Client: My target is a bacterial gene transfer agent family protein, or possibly one domain of it: MMKTGQTRHICFDIGETQFPIRPKMALICQIEDEICGLPQLLQKLRGGEWTLCDLVTLVHIILAEEGASYDYYELGDHILAAGSSVYHEKVTAFIALCLGESFRKE

The starting binder is a 118-residue nanobody: QVQLVETGGGLVQAGGSLRLSCATSGFSIRSAFAGWYRQAPGKERELVASIILNDYTSYADSVKGRFTISRDNAKNTISLEMNSLKPDDTAVYYCNIGRFFSPGETNWGQGTQVTVSS

Folding the sequences together gives this model.
Amino acid sequence: MMKTGQTRHICFDIGETQFPIRPKMALICQIEDEICGLPQLLQKLRGGEWTLCDLVTLVHIILAEEGASYDYYELGDHILAAGSSVYHEKVTAFIALCLGESFRKE
Amino acid sequence: QVQLVETGGGLVQAGGSLRLSCATSGFSIRSAFAGWYRQAPGKERELVASIILNDYTSYADSVKGRFTISRDNAKNTISLEMNSLKPDDTAVYYCNIGRFFSPGETNWGQGTQVTVSS
Repeated sequence: MMKTGQTRHICFDIGETQFPIRPKMALICQIEDEICGLPQLLQKLRGGEWTLCDLVTLVHIILAEEGASYDYYELGDHILAAGSSVYHEKVTAFIALCLGESFRKE
Repeated sequence: QVQLVETGGGLVQAGGSLRLSCATSGFSIRSAFAGWYRQAPGKERELVASIILNDYTSYADSVKGRFTISRDNAKNTISLEMNSLKPDDTAVYYCNIGRFFSPGETNWGQGTQVTVSS
């Protein structure tokens, strides 16, 4: 039996709360309906074609579909304080995971 | 292509009300950032009200409690209800709508004039 280093979820940390987020069609459909198709979204995330408000909005959508209802502006302030680059890396990895890309710590 | 048409402006006496409307075409407004801006002669354009998603609104201090922004996804319109109008509210009002993850897309219409007489 072959073992791989593939991760099947991305963990979002909001304060001391952890949200293990897995690809689900309901979540994918919500993202694509509200933003754009995942291949295009991944390209924008990797290519710098986004704003801080875009990042907060995407994180807000992901958490809300998983049942975590944060105030939008409070979530934004938390993301800024914790480091927006951390969340950009996490959402990028999550979109890549949804598209079947291997996610490895290298 | 996104198109924006502002309507509802006019002349009104102080204390009066107006309802501005912004008709959009070319995409669904359900997931867009939407804002109303105004520009008085000789001043810079300022954000008056914004709405993100369905229920996250923000207002300039000068209009808080008097103005209400709303969105009607079925009609693809953004509205600004303006109550207790003051002469200082006199300006050309513009709507601006942007899609998330589209940082080069800024869409402005011709605006609608609001004039509040004392």

How does it sit on the target?

Consultant: It has no reliably predicted position. Every structure I describe, and every gain, loss or tie, is a computational estimate rather than a measurement. Residues are numbered sequentially along each chain, not by an antibody scheme. Each variant is compared with the parent, meaning the best design so far.

Client: If the F101L variant were built, with its mutation in CDR3, would it be expected to beat the parent?

Consultant: Probably not; it is predicted to fall short. Leucine stays hydrophobic but gives up the aromatic ring. Neither design settles into a dependable pose, so no contact can be blamed.

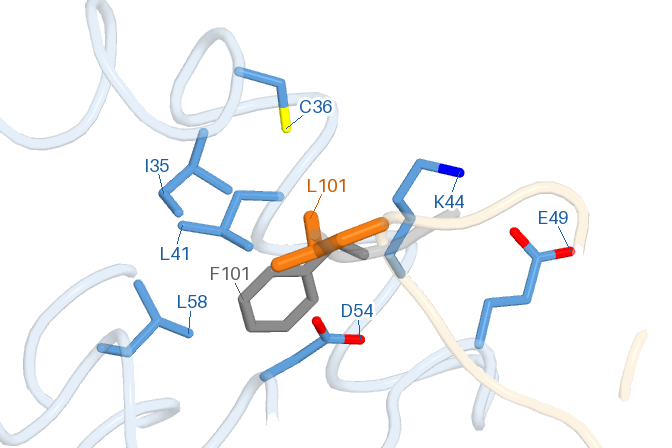
F101L near target I35, L41, K44 and L58, with the old side chain gray, the new one orange and target residues blue. Dashes in these pictures mark polar contacts in a single prediction; only those that persist from model to model count as bonds in the text.

Client: How would you classify I52E, in CDR2?

Consultant: As affinity-reducing, by prediction. It puts a negative charge in place of a branched hydrocarbon, but the binder's placement is still too uncertain to say why that hurts.

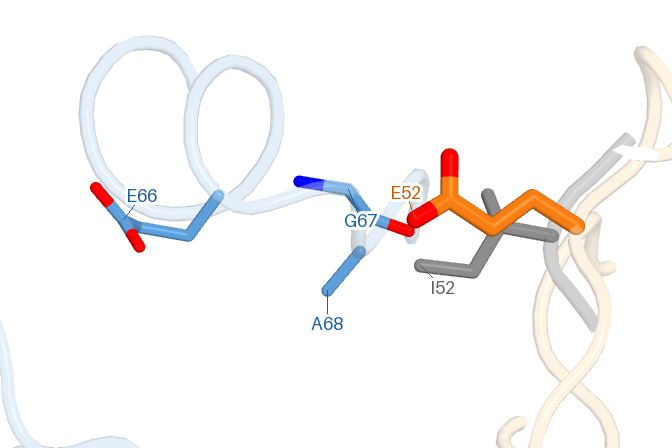
I52E near target E66, G67 and A68, with the old binder laid onto the new pose.

Client: Does a variant combining L53V and T57V in CDR2 with F101L bind less or more avidly in the model?

Consultant: Less avidly, the model suggests, and again without a trustworthy pose. F101L is unfavorable by itself, so this says little about either valine.

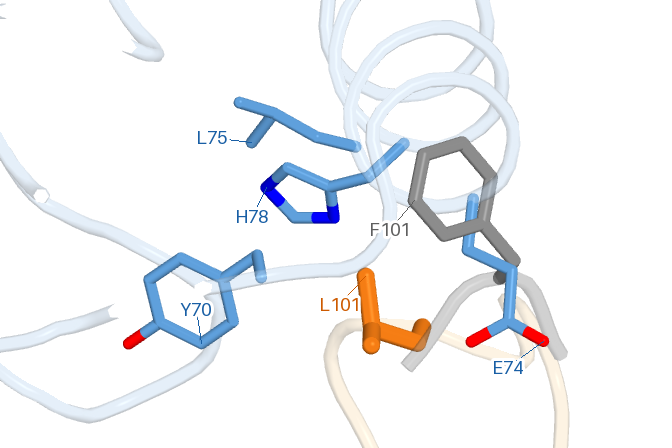
F101L in the triple variant near target Y70, E74, L75 and H78, with the old binder laid onto the new pose.

Client: Is F101N deleterious to predicted binding?

Consultant: Yes, it is predicted to be deleterious. Both a smaller hydrophobe and a polar amide fall short of phenylalanine, which hints that the ring matters, though there is no settled interface to confirm it.

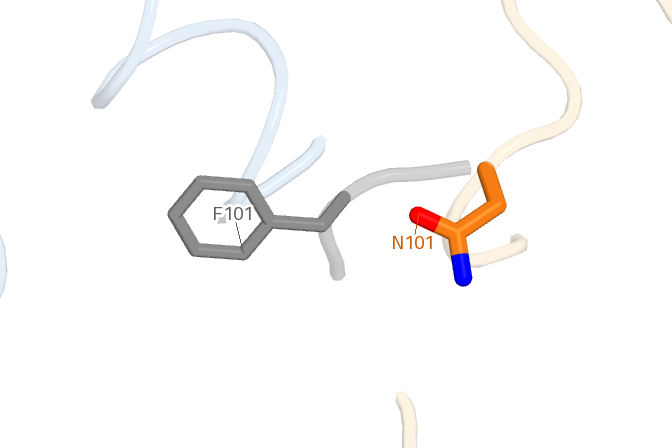
F101N, with the old binder laid onto the new pose and no target residue close enough to draw.

Client: Should R99I, in CDR3, go into an affinity-maturation round?

Consultant: Yes; it is predicted to boost binding, and this variant becomes the parent. A long, charged side chain gives way to a compact hydrophobic one. The isoleucine has no consistent contact with the target, so the benefit may be indirect, perhaps through the shape of the loop.

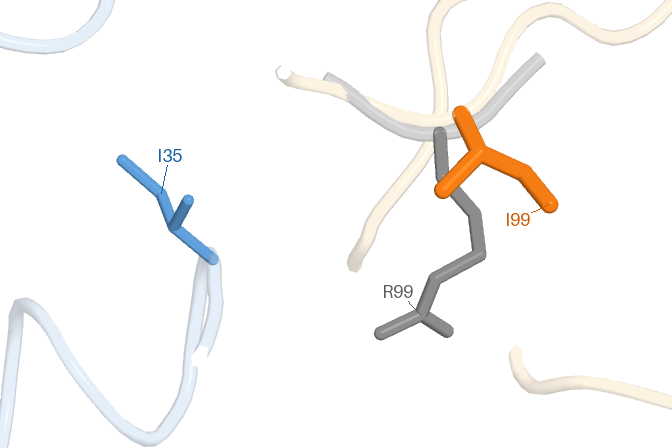
R99I beside target I35.

Client: Would F33R, in CDR1, be expected to outdo that parent?

Consultant: Most likely, yes, and the predicted gain is large. The phenylalanine has no lasting hold on the target, whereas arginine forms a salt bridge with D54 on a target helix. Pairing those charges plausibly helps fix the binder in place. F33R is carried forward.

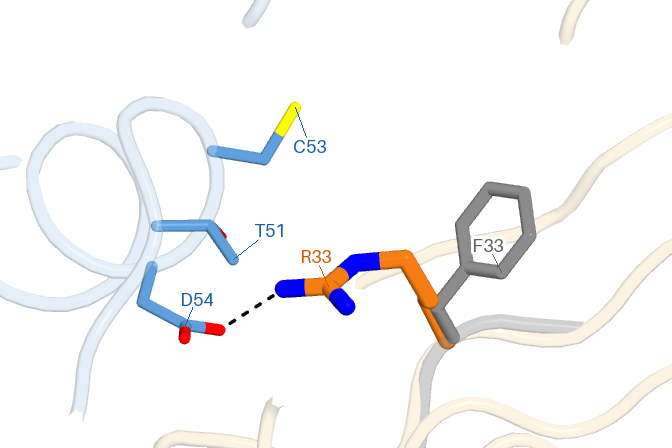
F33R near target T51, C53 and D54.

Client: Where would you class Y56R, in CDR2?

Consultant: As neutral for predicted affinity, so the parent stays. The tyrosine lies against target H60, D71 and Y72, and hydrogen-bonds to H60 and the Y70 backbone. Arginine instead forms a salt bridge with D71 and rests on Y73.

Elsewhere, binder S28 picks up target D33 and E34, while binder S31 loses its hydrogen bond to the E34 backbone and binder L53 leaves target T57. The gains and losses appear to cancel.

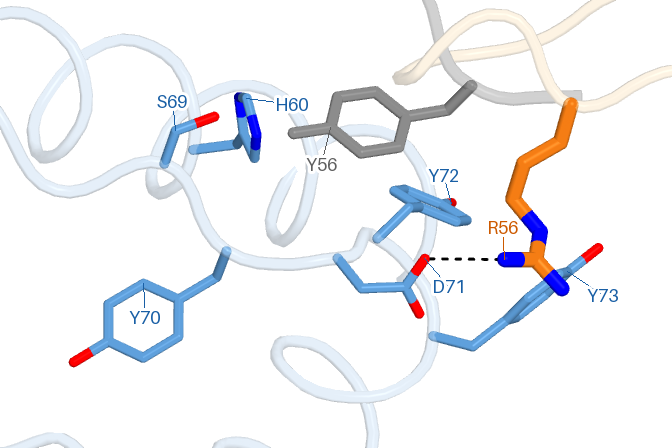
Y56R among target H60, Y70, D71, Y72 and Y73.

Client: With T106Q, in CDR3, is modelled binding weaker or stronger?

Consultant: It is predicted to be about equal, and the mutation is left out. Neither polar side chain keeps in touch with the target, which fits a position outside the interface.

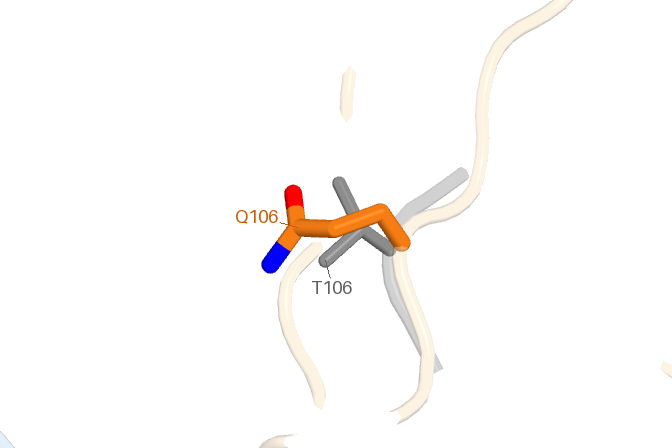
T106Q, with no target residue close enough to draw.

Client: Does R30K, in CDR1, harm predicted binding?

Consultant: Yes, it is computed to be harmful. The arginine only grazes target E34, while lysine packs against target D33 and forms a salt bridge with it. Binder S102 also gains a hydrogen bond to target K44. These contacts don't explain the decline, and they show that an added salt bridge is no guarantee of a better design.

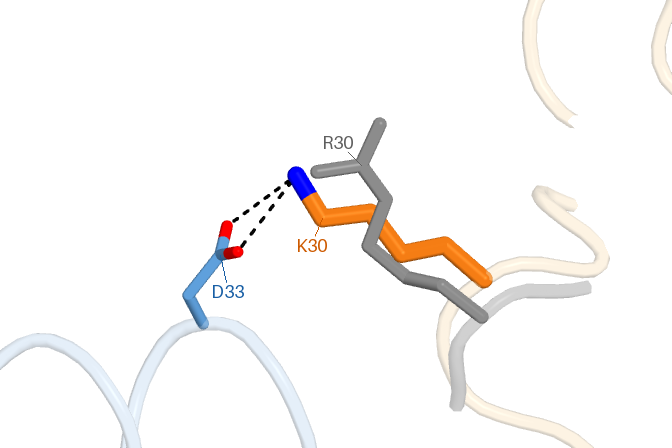
R30K beside target D33.

Client: Does S102E, in CDR3, belong in the maturation round?

Consultant: No; it is predicted to undermine binding. Serine brushes target K44 and D54, and glutamate only brushes K44, with no salt bridge. My inference is that it brings a negative charge close to acidic D54 without gaining a firm partner.

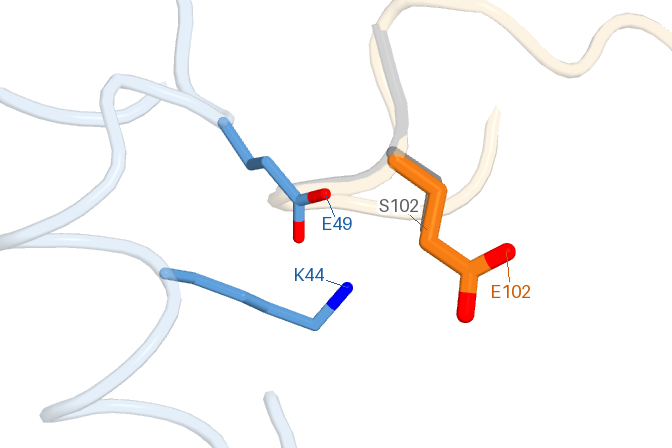
S102E near target K44 and E49.

Client: If F100W were made, also in CDR3, would it be expected to bind better than the parent?

Consultant: Probably not; the prediction puts it behind. Phenylalanine nestles against target I35 and T57. Tryptophan keeps T57 but trades I35 for C53 and D54, and binder Y56 loses its hydrogen bond to target H60. The double ring may be too bulky to sit comfortably against these helices.

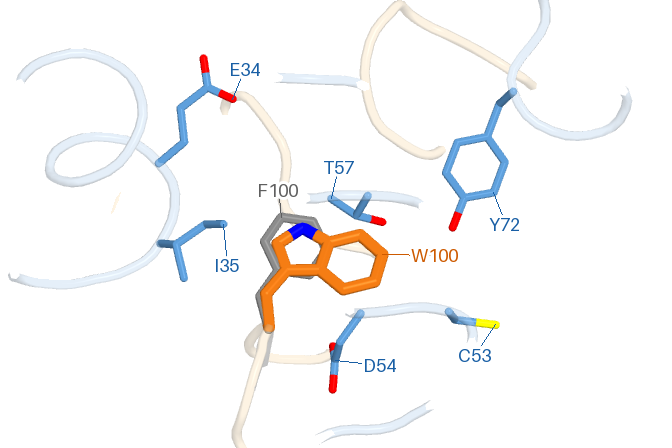
F100W among target I35, C53, D54 and T57.

Client: How do you classify R33K, L53K and F101D together, one in each CDR?

Consultant: As strongly affinity-reducing in the model, and the binder adopts a different pose. In the parent, F101 fills a largely hydrophobic patch of target I35, L41, L45, W50, D54 and L58, while its backbone hydrogen-bonds to K44 and D54. Aspartate holds none of that. K33 lacks the arginine's salt bridge to D54, and K53 touches target T51 instead of the leucine's partners, T57, H60, I61 and Y72.

Putting charges on two hydrophobic contact points is a likely cause, but the damage can't be divided among the three mutations.

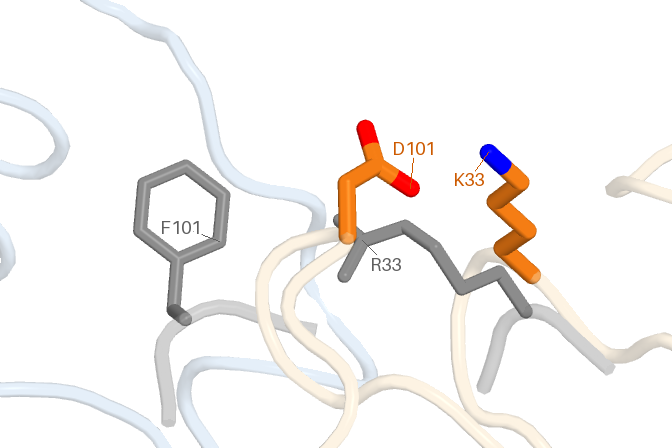
F101D and R33K, with the old binder laid onto the new pose and no target residue close enough to draw.

Client: Does the F100P variant bind less or more avidly, by prediction?

Consultant: It is predicted to bind more avidly, and it becomes the parent. Proline touches target I35 and T57 just as phenylalanine does, with a smaller ring that also restricts the backbone. Less bulk or a stiffer CDR3 could be the advantage.

Binder S28 gains packing on target D33 and E34 and a backbone hydrogen bond with D33. Meanwhile, binder S31, L53 and Y56 lose links to target E34, T57 and H60, respectively. Much the same shift accompanies the neutral Y56R, so it is unlikely to be the whole explanation.

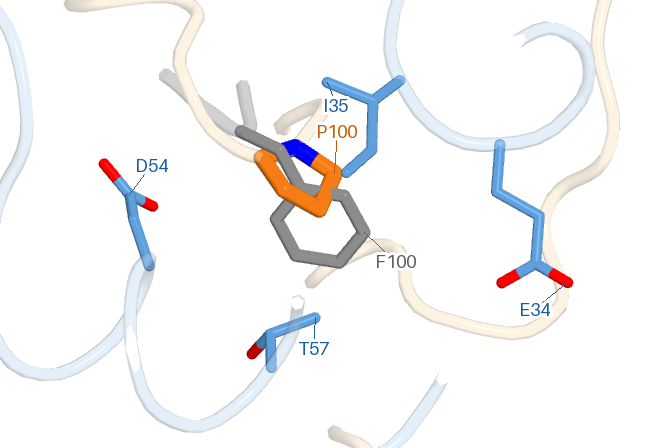
F100P among target E34, I35, D54 and T57.

Client: Is Y56T expected to be deleterious?

Consultant: Yes, predicted binding suffers. In this parent the tyrosine hydrogen-bonds to target D71 and lies against D71 and Y73. Threonine keeps the bond and the Y73 contact but no longer packs against D71. Binder S28 loses part of its grip on target D33 and E34 as S31 moves against E34, and binder N54 switches its backbone partner from target Y72 to Y70.

Since arginine is tolerated in the earlier parent, this position may need more reach than threonine offers.

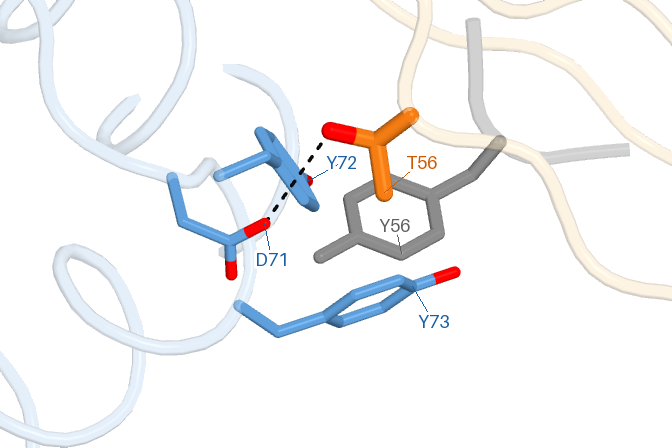
Y56T near target D71, Y72 and Y73.

Client: Should I99R with E105A, both in CDR3, go into maturation?

Consultant: Yes; the pair is predicted to improve binding and is carried forward. Isoleucine by now rests against target I35. The restored arginine keeps that contact and adds a hydrogen bond to the I35 backbone, which a hydrocarbon side chain cannot make.

Neither residue at 105 engages the target, though removing a negative charge could help near an acidic surface, so the credit belongs to the pair. Arginine loses to isoleucine in the starting design, which suggests that its value depends on the surrounding residues and the pose.

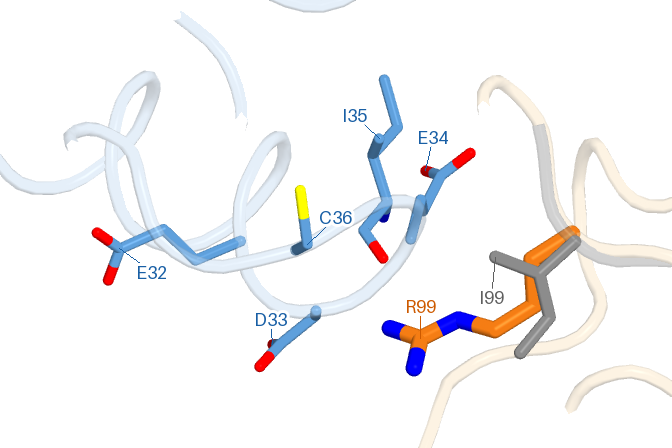
I99R near target D33, E34 and I35.

Client: Would R99L be expected to beat this new parent?

Consultant: Probably not; it is computed to fall short. Leucine loses the hydrogen bond to the target I35 backbone and only skims E34 and I35. The salt bridge from binder R33 to target D54, missing in this parent, returns but doesn't compensate. This supports a real role for R99 in the current pose.

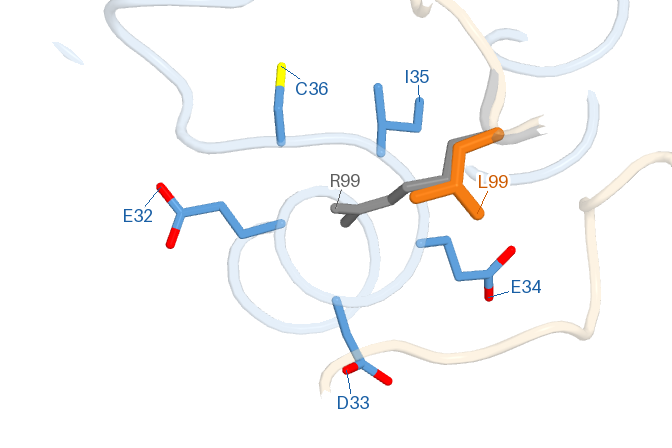
R99L near target D33, E34 and I35.

Client: Is P103G, in CDR3, predicted to be enhancing, reducing or neutral?

Consultant: Neutral, by prediction, so the parent is unchanged. Neither residue holds on to the target, and the loop seems to tolerate the extra flexibility of glycine.

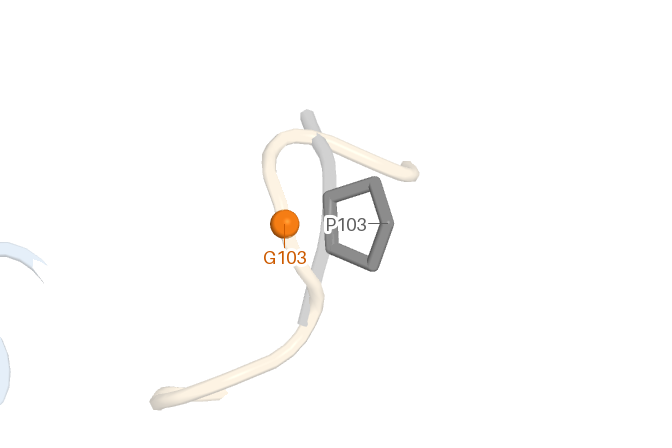
P103G, with no target residue close enough to draw.

Client: With N54G in CDR2, plus P100H and P103G, is modelled binding less or more avid?

Consultant: More avid, in the model, and all three mutations are kept. Histidine gives up proline's contact with target I35, but packs against C53, D54 and T57 and hydrogen-bonds to the last two. It reaches the same residues as tryptophan with a smaller ring that finds polar partners.

Glycine at binder position 54 gives up a hydrogen bond to the target Y72 backbone, and position 103 still makes no contact. H100 is a plausible source of the gain, but no variant isolates it.

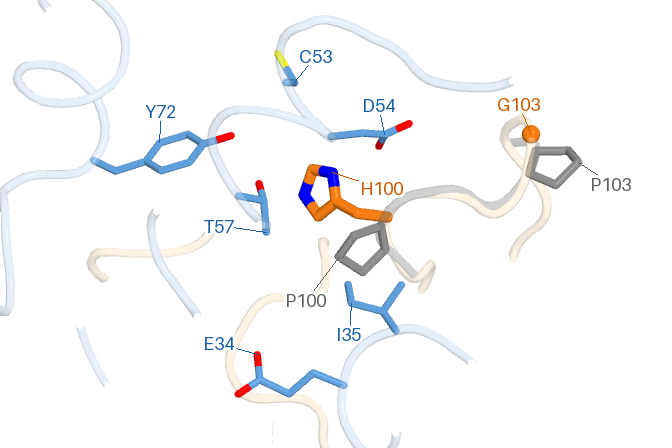
P100H and P103G, with target I35, C53, D54 and T57 among the residues drawn.

Client: Which design comes out best overall?

Consultant: That last variant, which differs from the start by F33R, N54G, F100H, P103G and E105A. It is predicted to bind far better than the starting design, with a confidently modelled interface. Its sequence is: QVQLVETGGGLVQAGGSLRLSCATSGFSIRSARAGWYRQAPGKERELVASIILGDYTSYADSVKGRFTISRDNAKNTISLEMNSLKPDDTAVYYCNIGRHFSGGATNWGQGTQVTVSS

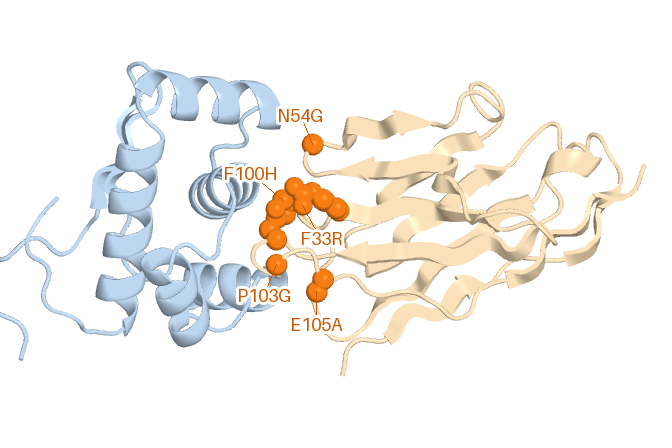
The final complex, with the target pale blue, the binder pale orange and side chains that differ from the start as orange spheres.

Client: So what does this target want from a binder?

Consultant: The predictions favor a CDR3 anchor on a mostly helical site. F101 supplies an aromatic ring for the patch formed by target I35, L41, L45, W50 and L58. Beside it, position 100 suits a modest ring, with histidine able to hydrogen-bond to target D54 and T57, and R99 donates a hydrogen bond to the I35 backbone.

In CDR1, polar S28 and S31 and positive R30 meet target D33 and E34. Arginine at binder position 33 gives a large predicted gain on arrival, although its salt bridge is not a steady part of the final interface. In CDR2, hydrophobic I52 and L53 cover target Y72, with L53 also on H60, and a large polar side chain at 56 reaches D71 and Y73.

The predictions argue against replacing F101, adding negative charge at binder positions 52 or 102, and using lysine at 30, threonine at 56, tryptophan at 100 or leucine at 99. Above all, they favor keeping charges off the hydrophobic contact points and placing polar groups where they have a partner.